Nanobody substitutions against RNA polymerase subunit Rpo6

The target was DNA-directed RNA polymerase subunit Rpo6: MGPPKLTRFERARIVGARALQIAMGAPILIKPSKIPTNPIDIAIEELKRGVLPITIRRTLPDGVTYQDIPIKWLL

The starting nanobody, numbered sequentially along its chain, was: QVQLVESGGGSAQPGGSLRLSCAVSGSTSGILDVGWFRQAPGKQRELVARIFPFIPQINYADSVKGRFTISRDNGWNTVYLQSNSLKPEDSAVYYCNVVIFLLARALIGGYWGQGTQVTVSS

Backbone model:
């Protein structure tokens, strides 16, 4: 069991992960009225809006036990 | 499969320097961040420095600011910790941690190295 919300470092990781998905051709999940053109800026906005289908693995101190948590549960 | 090997540890006198290396084997294209951590006997493992490929952010522990510098090669095959003005309080096992995005699973997970000992004489 970890903190109830995304840590600052987890947020940075998610932005990087989403930018990779976008670079590989994933559809953008936000409406285009003022959409940034840069994958990192797009990912920041998508995270802010809570629309990302990404999972983080939080490993317990034993190094073996983990939880895979959809990030929407930690916003 | 990703493996991490730390090197460059050893003994130093106060005011001395050591350069730690973390060699990352396997694919590096999914790396989301790399951190150096340390653990002294009887203490919890603590973050020393962290660097991110995708954002211009570097974080240092307050205890090492101005003395330690994290860097990497262009391919992220090796990440370095230049440890200057060493103090006895810096004595610890230093660990490399790499966080990777597994694209096919949409999963963010991490890997640890075995550690390298740094000993600064008192």
């Amino acid at each position: 069991m970890g903190p109830p919300k995304l840590t600052r470092f987890e947020r940075a990781r998610i932005v990087g992960a989403r930018a990779l998905q976008i670079a590989m051709g994933a559809p953008i999940l936000i409406k285009p009225s003022k959409i940034p053109t840069n994958p990192i800026d797009i990912a920041i906005e998508e995270l802010k809006r809570g629309v990302l289908p990404i999972t983080i693995r939080r490993t317990l101190p034993d190094g073996v036990t983990y939880q895979d948590i959809p990030i929407k549960w930690l916003l | 499969q990703v493996q991490l090997v730390e090197s460059g540890g050893g003994s130093a006198q106060p005011g001395g320097s050591l350069r730690l290396s973390c060699a990352v084997s396997g694919s590096t294209s999914g790396i989301l961040d790399v951190g150096w951590f340390r653990q002294a006997p009887g203490k919890q493992r603590e973050l020393v420095a962290r660097i991110f490929p995708f954002i211009p952010q570097i974080n240092y522990a307050d205890s090492v600011k101005g003395r330690f510098t994290i860097s990497r090669d262009n391919g992220w095959n090796t990440v370095y910790l230049q440890s200057n003005s060493l103090k006895p309080e810096d004595s610890a096992v230093y660990y490399c941690n790499v966080v990777i995005f597994l694209l096919a699973r949409a999963l963010i997970g991490g890997y640890w190295g075995q550690g390298t000992q740094v000993t600064v004489s008192s």

All structures and binding effects described here, however plausible, were computed rather than measured.

1. The first candidate changed I to F at position 108, in the binder's CDR3, and was predicted to impair binding. I108 had nestled among the target's helical R13, I14 and A17 and its I54 and I56, while hydrogen bonding, backbone to backbone, with target T55 and R57. F108 kept only R13 and A17, and binder A106 also lost its backbone bond to target T55. New CDR2 contacts with target V15 and I40 did not compensate. The ring probably fitted too poorly to let CDR3 lie along the target strand.

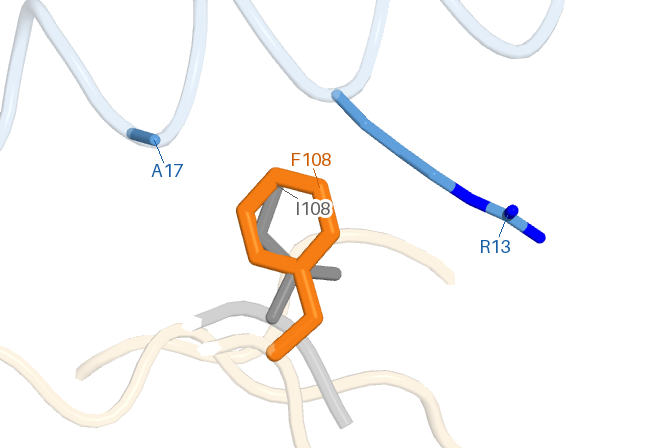
I to F at position 108 near target R13 and A17, with the old binder laid onto the new pose (old side chain gray, new orange, target residues blue). Only one of the repeated predictions is pictured each time, with dashes for its possible hydrogen bonds; the description keeps to bonds found in a majority of the models.

2. With F to L at position 101 and L to D at position 107, both in CDR3, predicted affinity fell sharply. F101 had covered target A17, L20 and Q21, and L107 had rested against target T55 and R57. No reliable pose emerged. Both substitutions removed hydrophobic surface, a plausible cause, but their shares could not be separated.

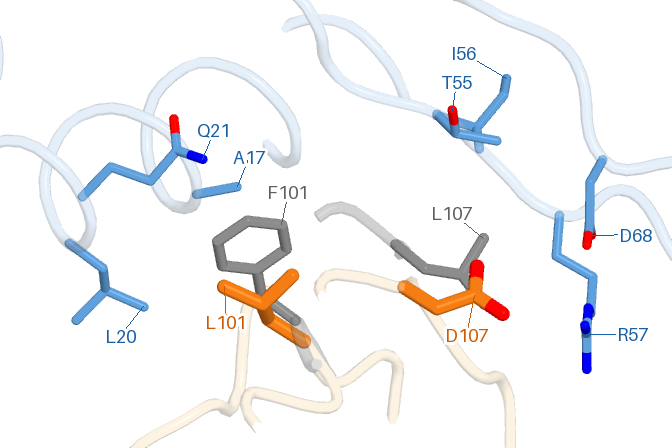
F to L at position 101 and L to D at position 107, laid onto the earlier pose, near target A17, L20, Q21, T55 to R57 and D68.

3. Changing L to I at position 107 made the modelled interaction much weaker. The isoleucine still touched target T55 but no longer lay against R57. Since the two side chains are isomers, shape was the likely issue: isoleucine branches next to the backbone, whereas leucine carries its bulk further out.

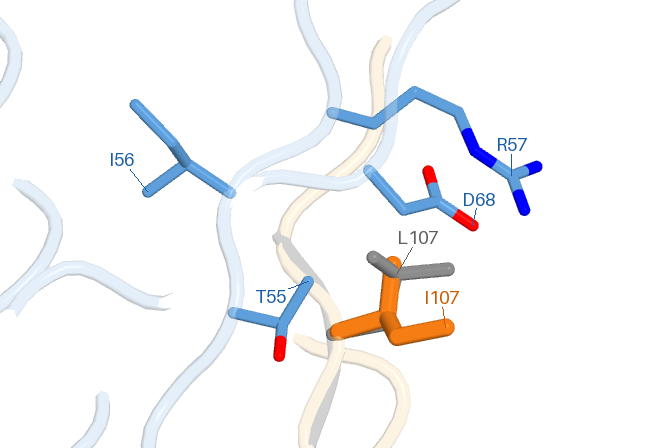
L to I at position 107, with target T55, I56, R57 and D68.

4. The candidate with I to T at position 108 scored far below the running best, still the starting design, and could not be placed with confidence. Threonine keeps the branching of isoleucine but is smaller and polar, so it would be expected to leave the hollow by target I14, I54 and I56 underfilled. Together with the phenylalanine result, this suggested a need for a closely fitting aliphatic side chain.

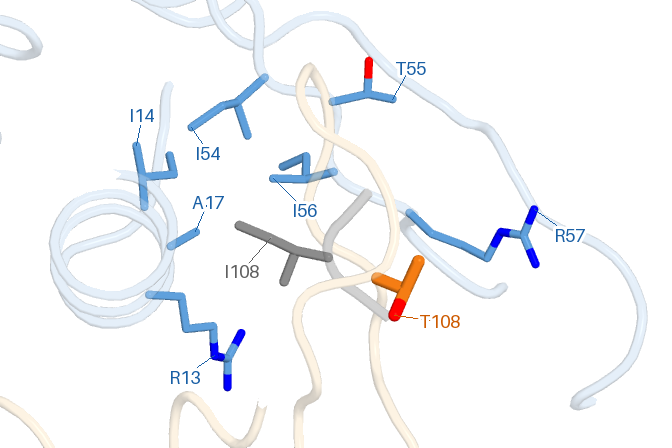
I to T at position 108, laid onto the earlier pose, among target R13, I14, A17 and I54 to R57.

5. Two CDR2 substitutions, F to N at position 52 and Q to E at position 57, were together predicted to improve binding, and this candidate became the running best. F52 had leaned on target F9 and A12, whereas N52 only grazed A12 and R13. E57, like the glutamine before it, brushed target R8. Elsewhere, binder L107 picked up target I56 and binder N59 let go of target F9. An acid near R8 may have been electrostatically favorable, but no salt bridge appeared, and neither substitution was tested alone.

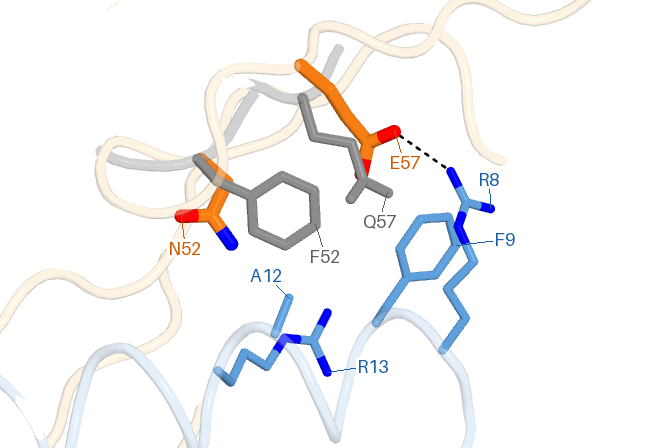
F to N at position 52 and Q to E at position 57, with target R8, F9, A12 and R13.

6. Substituting R to D at position 105 was predicted to be very harmful. In CDR3, R105 had sat close to the like-charged target R57, so an acid might have seemed a better partner, yet the model found no dependable pose. Target D68 was also nearby and could have repelled an aspartate, though the earlier contacts alone did not explain the loss.

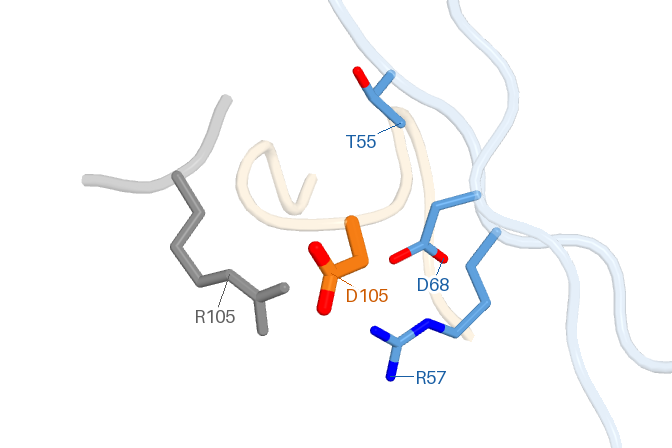
R to D at position 105, laid onto the earlier pose, near target T55, R57 and D68.

7. Predicted affinity dropped steeply with L to G at position 107. In the running best, the leucine lay across target T55, I56 and R57; with glycine, the binder's placement became uncertain. Removing the side chain gave up that cover and probably also loosened the stretch of CDR3 that paired with the target strand.

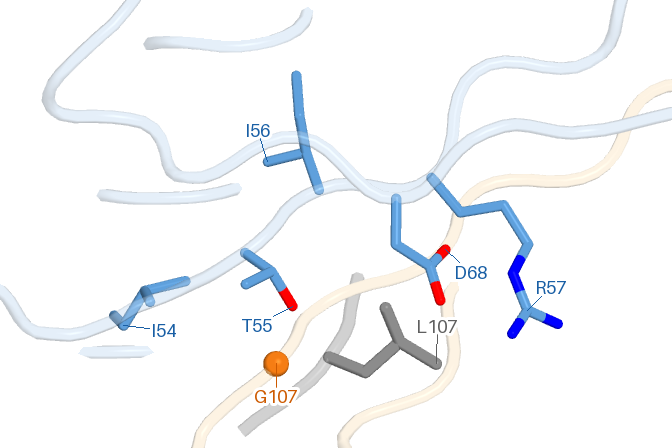
L to G at position 107, with target I54 to R57 and D68.

8. The modelled interaction grew stronger with P to G at position 53, in CDR2, and the substitution was carried forward. Neither residue made lasting contact with the target. Binder N59 regained target F9, while binder F54, I55 and L107 lost their contacts with target L20, A12 and I56, respectively. These shifts did not account for the gain, although glycine may have let the loop adopt a shape that proline forbade.

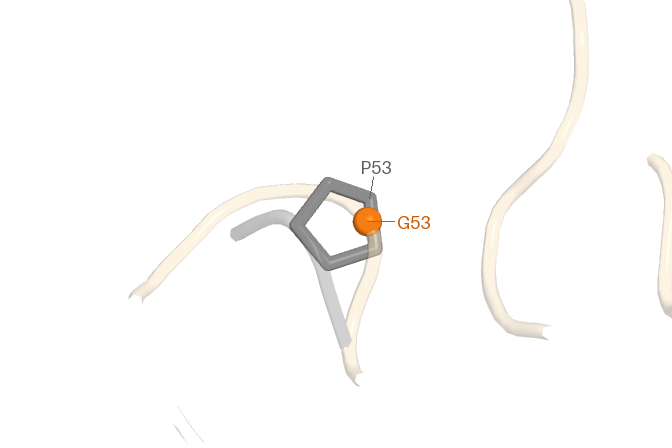
P to G at position 53, with no target residue close enough to be drawn.

9. Combining N to A at position 59 with I to F at position 108 was predicted to impair binding severely, and no convincing complex formed. In CDR2, N59 had touched target F9, while I108 had anchored CDR3 between the target's helix and strand. The phenylalanine had already scored poorly alone in the starting design, so it probably contributed; the alanine's part remained unknown.

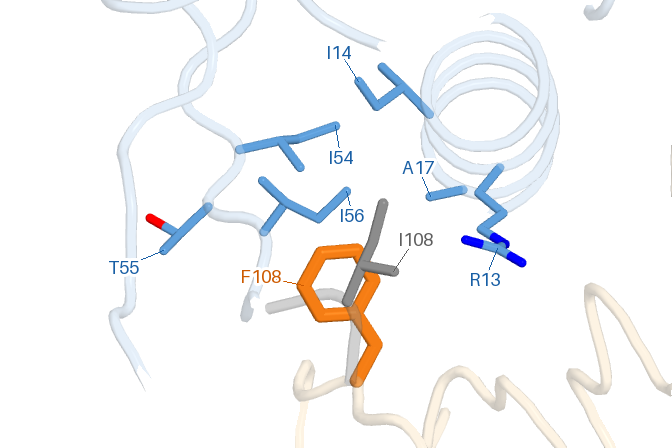
I to F at position 108, laid onto the earlier pose, among target R13, I14, A17 and I54 to I56.

10. The pair of F to Y at position 101 and L to I at position 107 scored far below the running best. F101 had been resting on target A17 and Q21, and L107 on target T55 and R57, but the new pose was too uncertain to interpret. Isoleucine at 107 had been very costly by itself, so this said little about the added tyrosine hydroxyl.

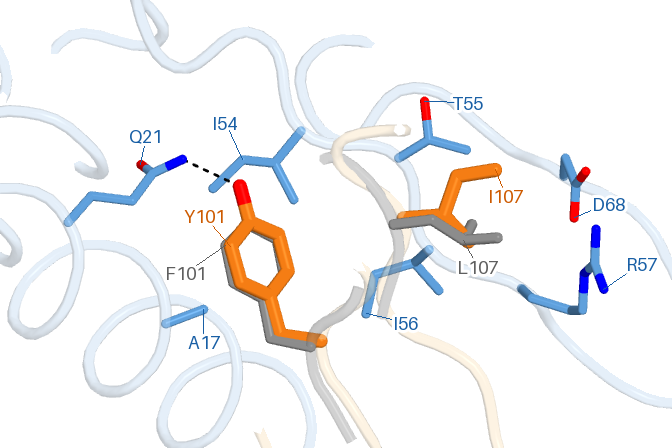
F to Y at position 101 and L to I at position 107, with target A17, Q21, I54 to R57 and D68.

11. With R to Y at position 50, in CDR2, and A to N at position 106, in CDR3, the modelled interaction weakened greatly. R50 had lain against target F9, despite the like charge of target R13 nearby, and A106 had made a backbone hydrogen bond with target T55. Either larger-bodied replacement might have crowded the interface, but without a trustworthy pose the cause stayed open.

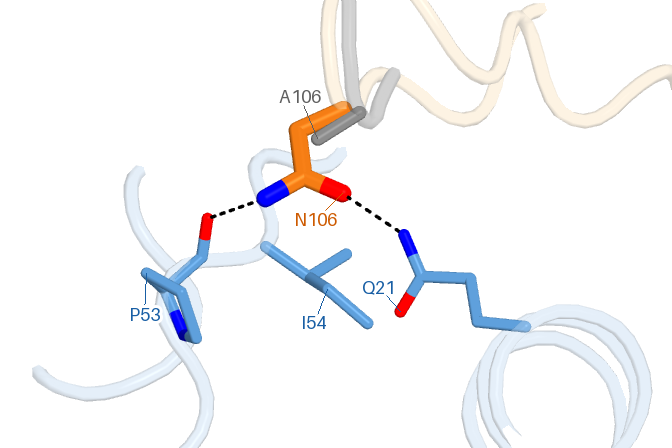
A to N at position 106, with target Q21, P53 and I54.

12. The next candidate paired R to S at position 105 with A to N at position 106, and predicted affinity fell. S105 had no persistent contact, which removed the charge pairing with target R57. N106 kept the backbone bond to target T55, rested on I54, and hydrogen bonded to Q21 and the backbone of P53; binder L107 also regained target I56. The contacts looked richer and so did not explain the decline. Burying a polar amide may have been costly, or the arginine may have been useful.

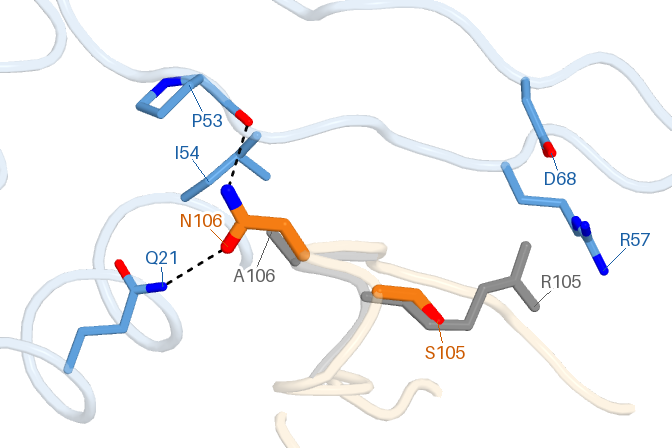
R to S at position 105 and A to N at position 106, with target Q21, P53, I54, R57 and D68.

13. Changing V to G at position 99, at the base of CDR3, was predicted to be highly harmful. The valine had supported target R13, and glycine offered no steady contact. The binder shifted on the target, with both R50 and N59 coming away from target F9. This small side chain therefore seemed to help seat the whole binding face against the helix.

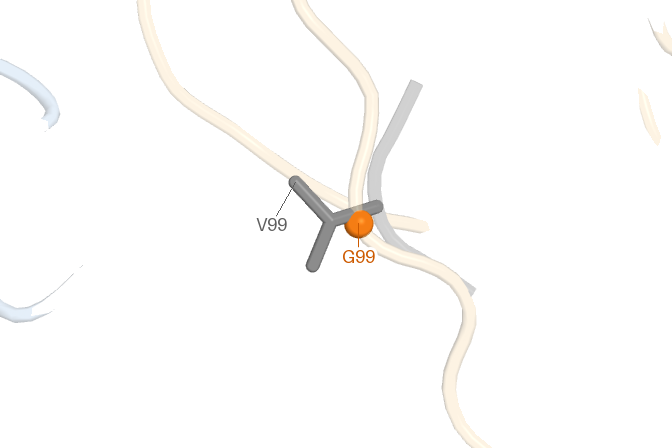
V to G at position 99, with the old binder laid onto the new pose and no target residue close enough to be drawn.

14. Predicted affinity fell a long way with R to V at position 50 and L to S at position 107, and the pose could not be established. The substitutions shortened the side chains that had met target F9 and target T55 and R57, respectively. Serine's small polar group would be a poor stand-in for leucine, consistent with the other results at 107, though valine's effect was not isolated.

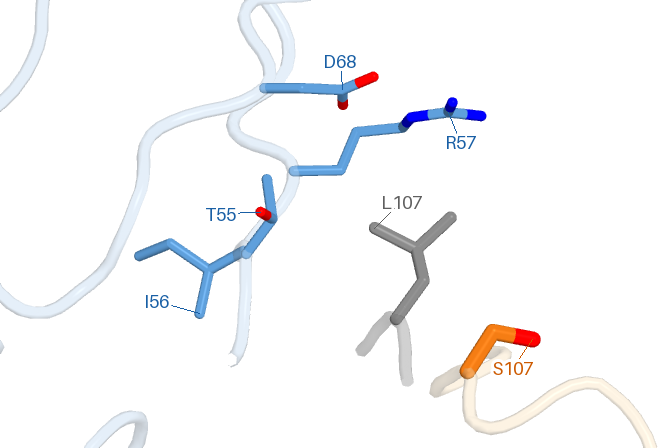
L to S at position 107, with target T55, I56, R57 and D68.

15. The candidate carrying G to D at position 110, late in CDR3, scored below the running best. The glycine had no regular partner on the target, and the aspartate merely skimmed target T59. A charge with nothing to pair with, or the loss of glycine's backbone freedom, could have been responsible.

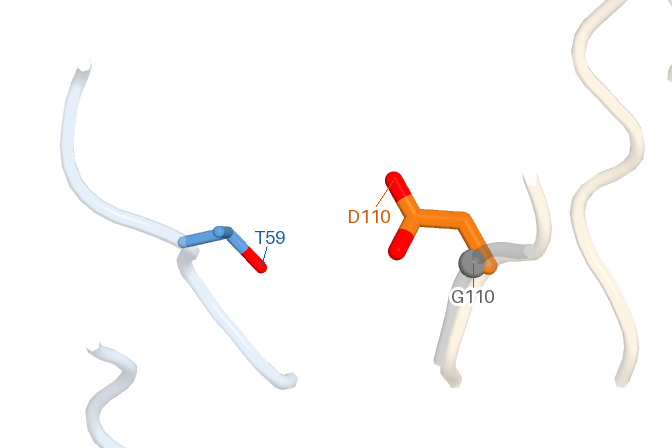
G to D at position 110, with target T59.

16. In CDR1, L to F at position 32 was predicted to impair binding heavily. L32 had fitted against target R13, G16 and A17, where the small glycine and alanine allow a close approach to the helix. The phenylalanine yielded no credible pose, probably because its rigid ring was too large for that space.

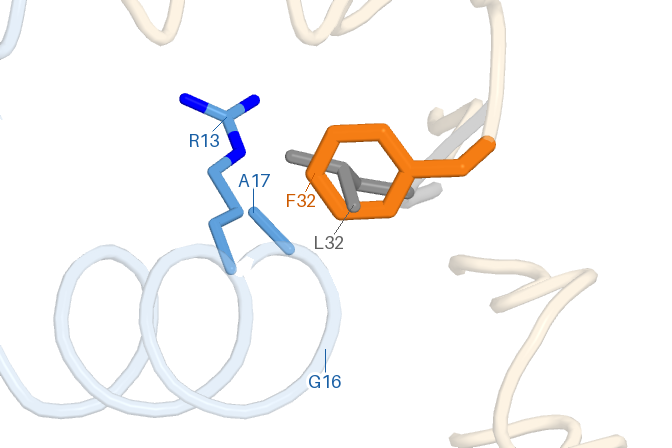
L to F at position 32, with target R13, G16 and A17.

17. Predicted affinity rose with A to R at position 104 and G to I at position 109, both in CDR3, making this the running best. Position 104 had no stable target contact before or after. G109 had only just reached target R57, whereas I109 packed against it, and binder F54 and L107 recovered target L20 and I56, respectively. Extra hydrophobic cover for the long R57 side chain was an attractive explanation, but the two substitutions were only tried together.

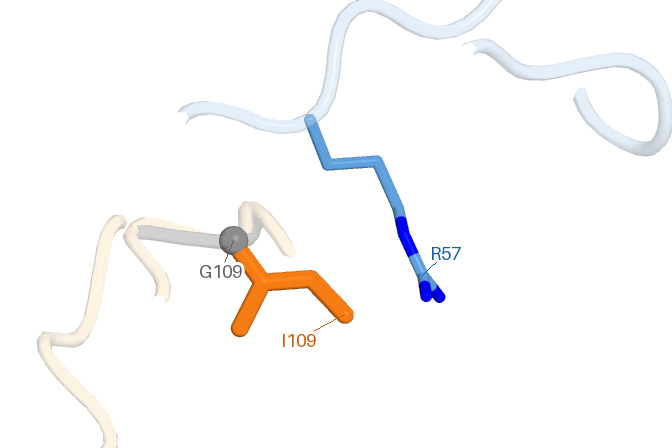
G to I at position 109, with target R57.

18. Together, R to G at position 50 and F to L at position 101 weakened the modelled interaction. G50 gave up target F9, as did binder N59. L101 kept target A17, L20 and Q21 but missed I54, which the phenylalanine had reached in the running best. Binder I55 regained target A12 and binder R105 formed a salt bridge with target D68, but these gains apparently did not offset the lost packing. Either substitution could have been the costly one.

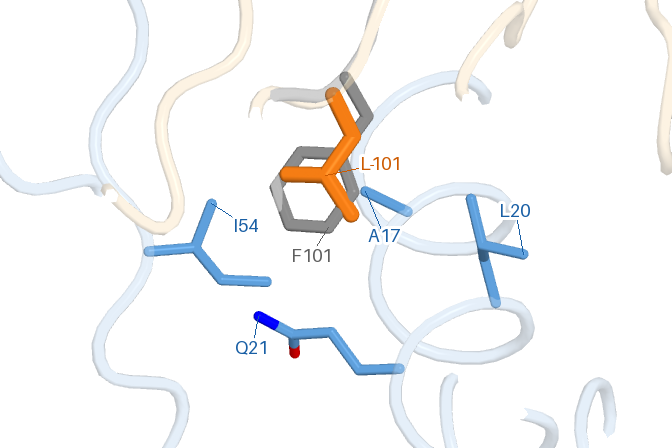
F to L at position 101, with target A17, L20, Q21 and I54.

19. The candidate with R to G at position 50 and G to D at position 110 scored far below the running best. G50 kept only a glancing contact with target F9, and D110 lightly touched target R57 and T59. Binder D33 gained target F9, and binder N52 and I55 gained target A12. D110 had been unfavorable alone in an earlier design, and losing the arginine's packing may have added to that, despite relieving the like charge near target R13.

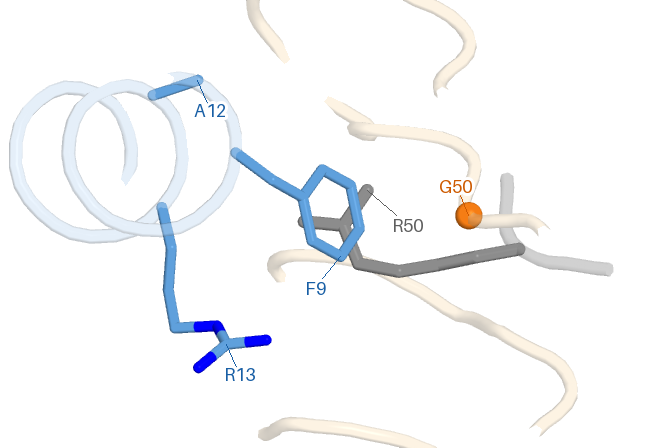
R to G at position 50, with target F9, A12 and R13.

The best design overall was candidate 17. It carried F to N at position 52, P to G at position 53, Q to E at position 57, A to R at position 104 and G to I at position 109. Its interface was modelled with confidence, and its predicted binding was far better than that of the starting design.

Its sequence was: QVQLVESGGGSAQPGGSLRLSCAVSGSTSGILDVGWFRQAPGKQRELVARINGFIPEINYADSVKGRFTISRDNGWNTVYLQSNSLKPEDSAVYYCNVVIFLLRRALIIGYWGQGTQVTVSS

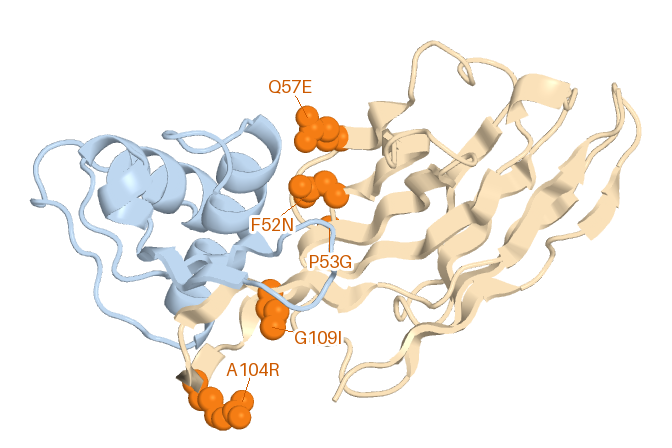
The final complex, with the target pale blue, the binder pale orange and the side chains that differ from the start shown as orange spheres.

Against this target, the predictions favored a binder that gripped both the helix running from F9 to Q21 and the strand from T55 to R57. On the strand side, they favored isoleucine at binder position 108, filling the hollow between the two, and leucine at 107, with the backbones of 106 and 108 hydrogen bonded to the strand. On the helix, they favored compact aliphatic side chains at binder positions 32 and 99. The best design also kept a salt bridge from binder D33 to target R13, placed binder L47, R50 and N59 around target F9, and covered target L20 with binder F54 and F101, although none of these was tested by a single substitution.

The predicted gains came at the margins, from glycine at 53 and from the paired substitutions at 52 and 57 and at 104 and 109. The predictions argued against aromatic bulk at 32 or 108, threonine at 108, isoleucine or glycine at 107, glycine at 99, and aspartate at 105 or 110. They also favored keeping binder R50 and R105 despite the target arginines nearby, since every candidate that replaced either one scored lower, though usually with a second substitution present.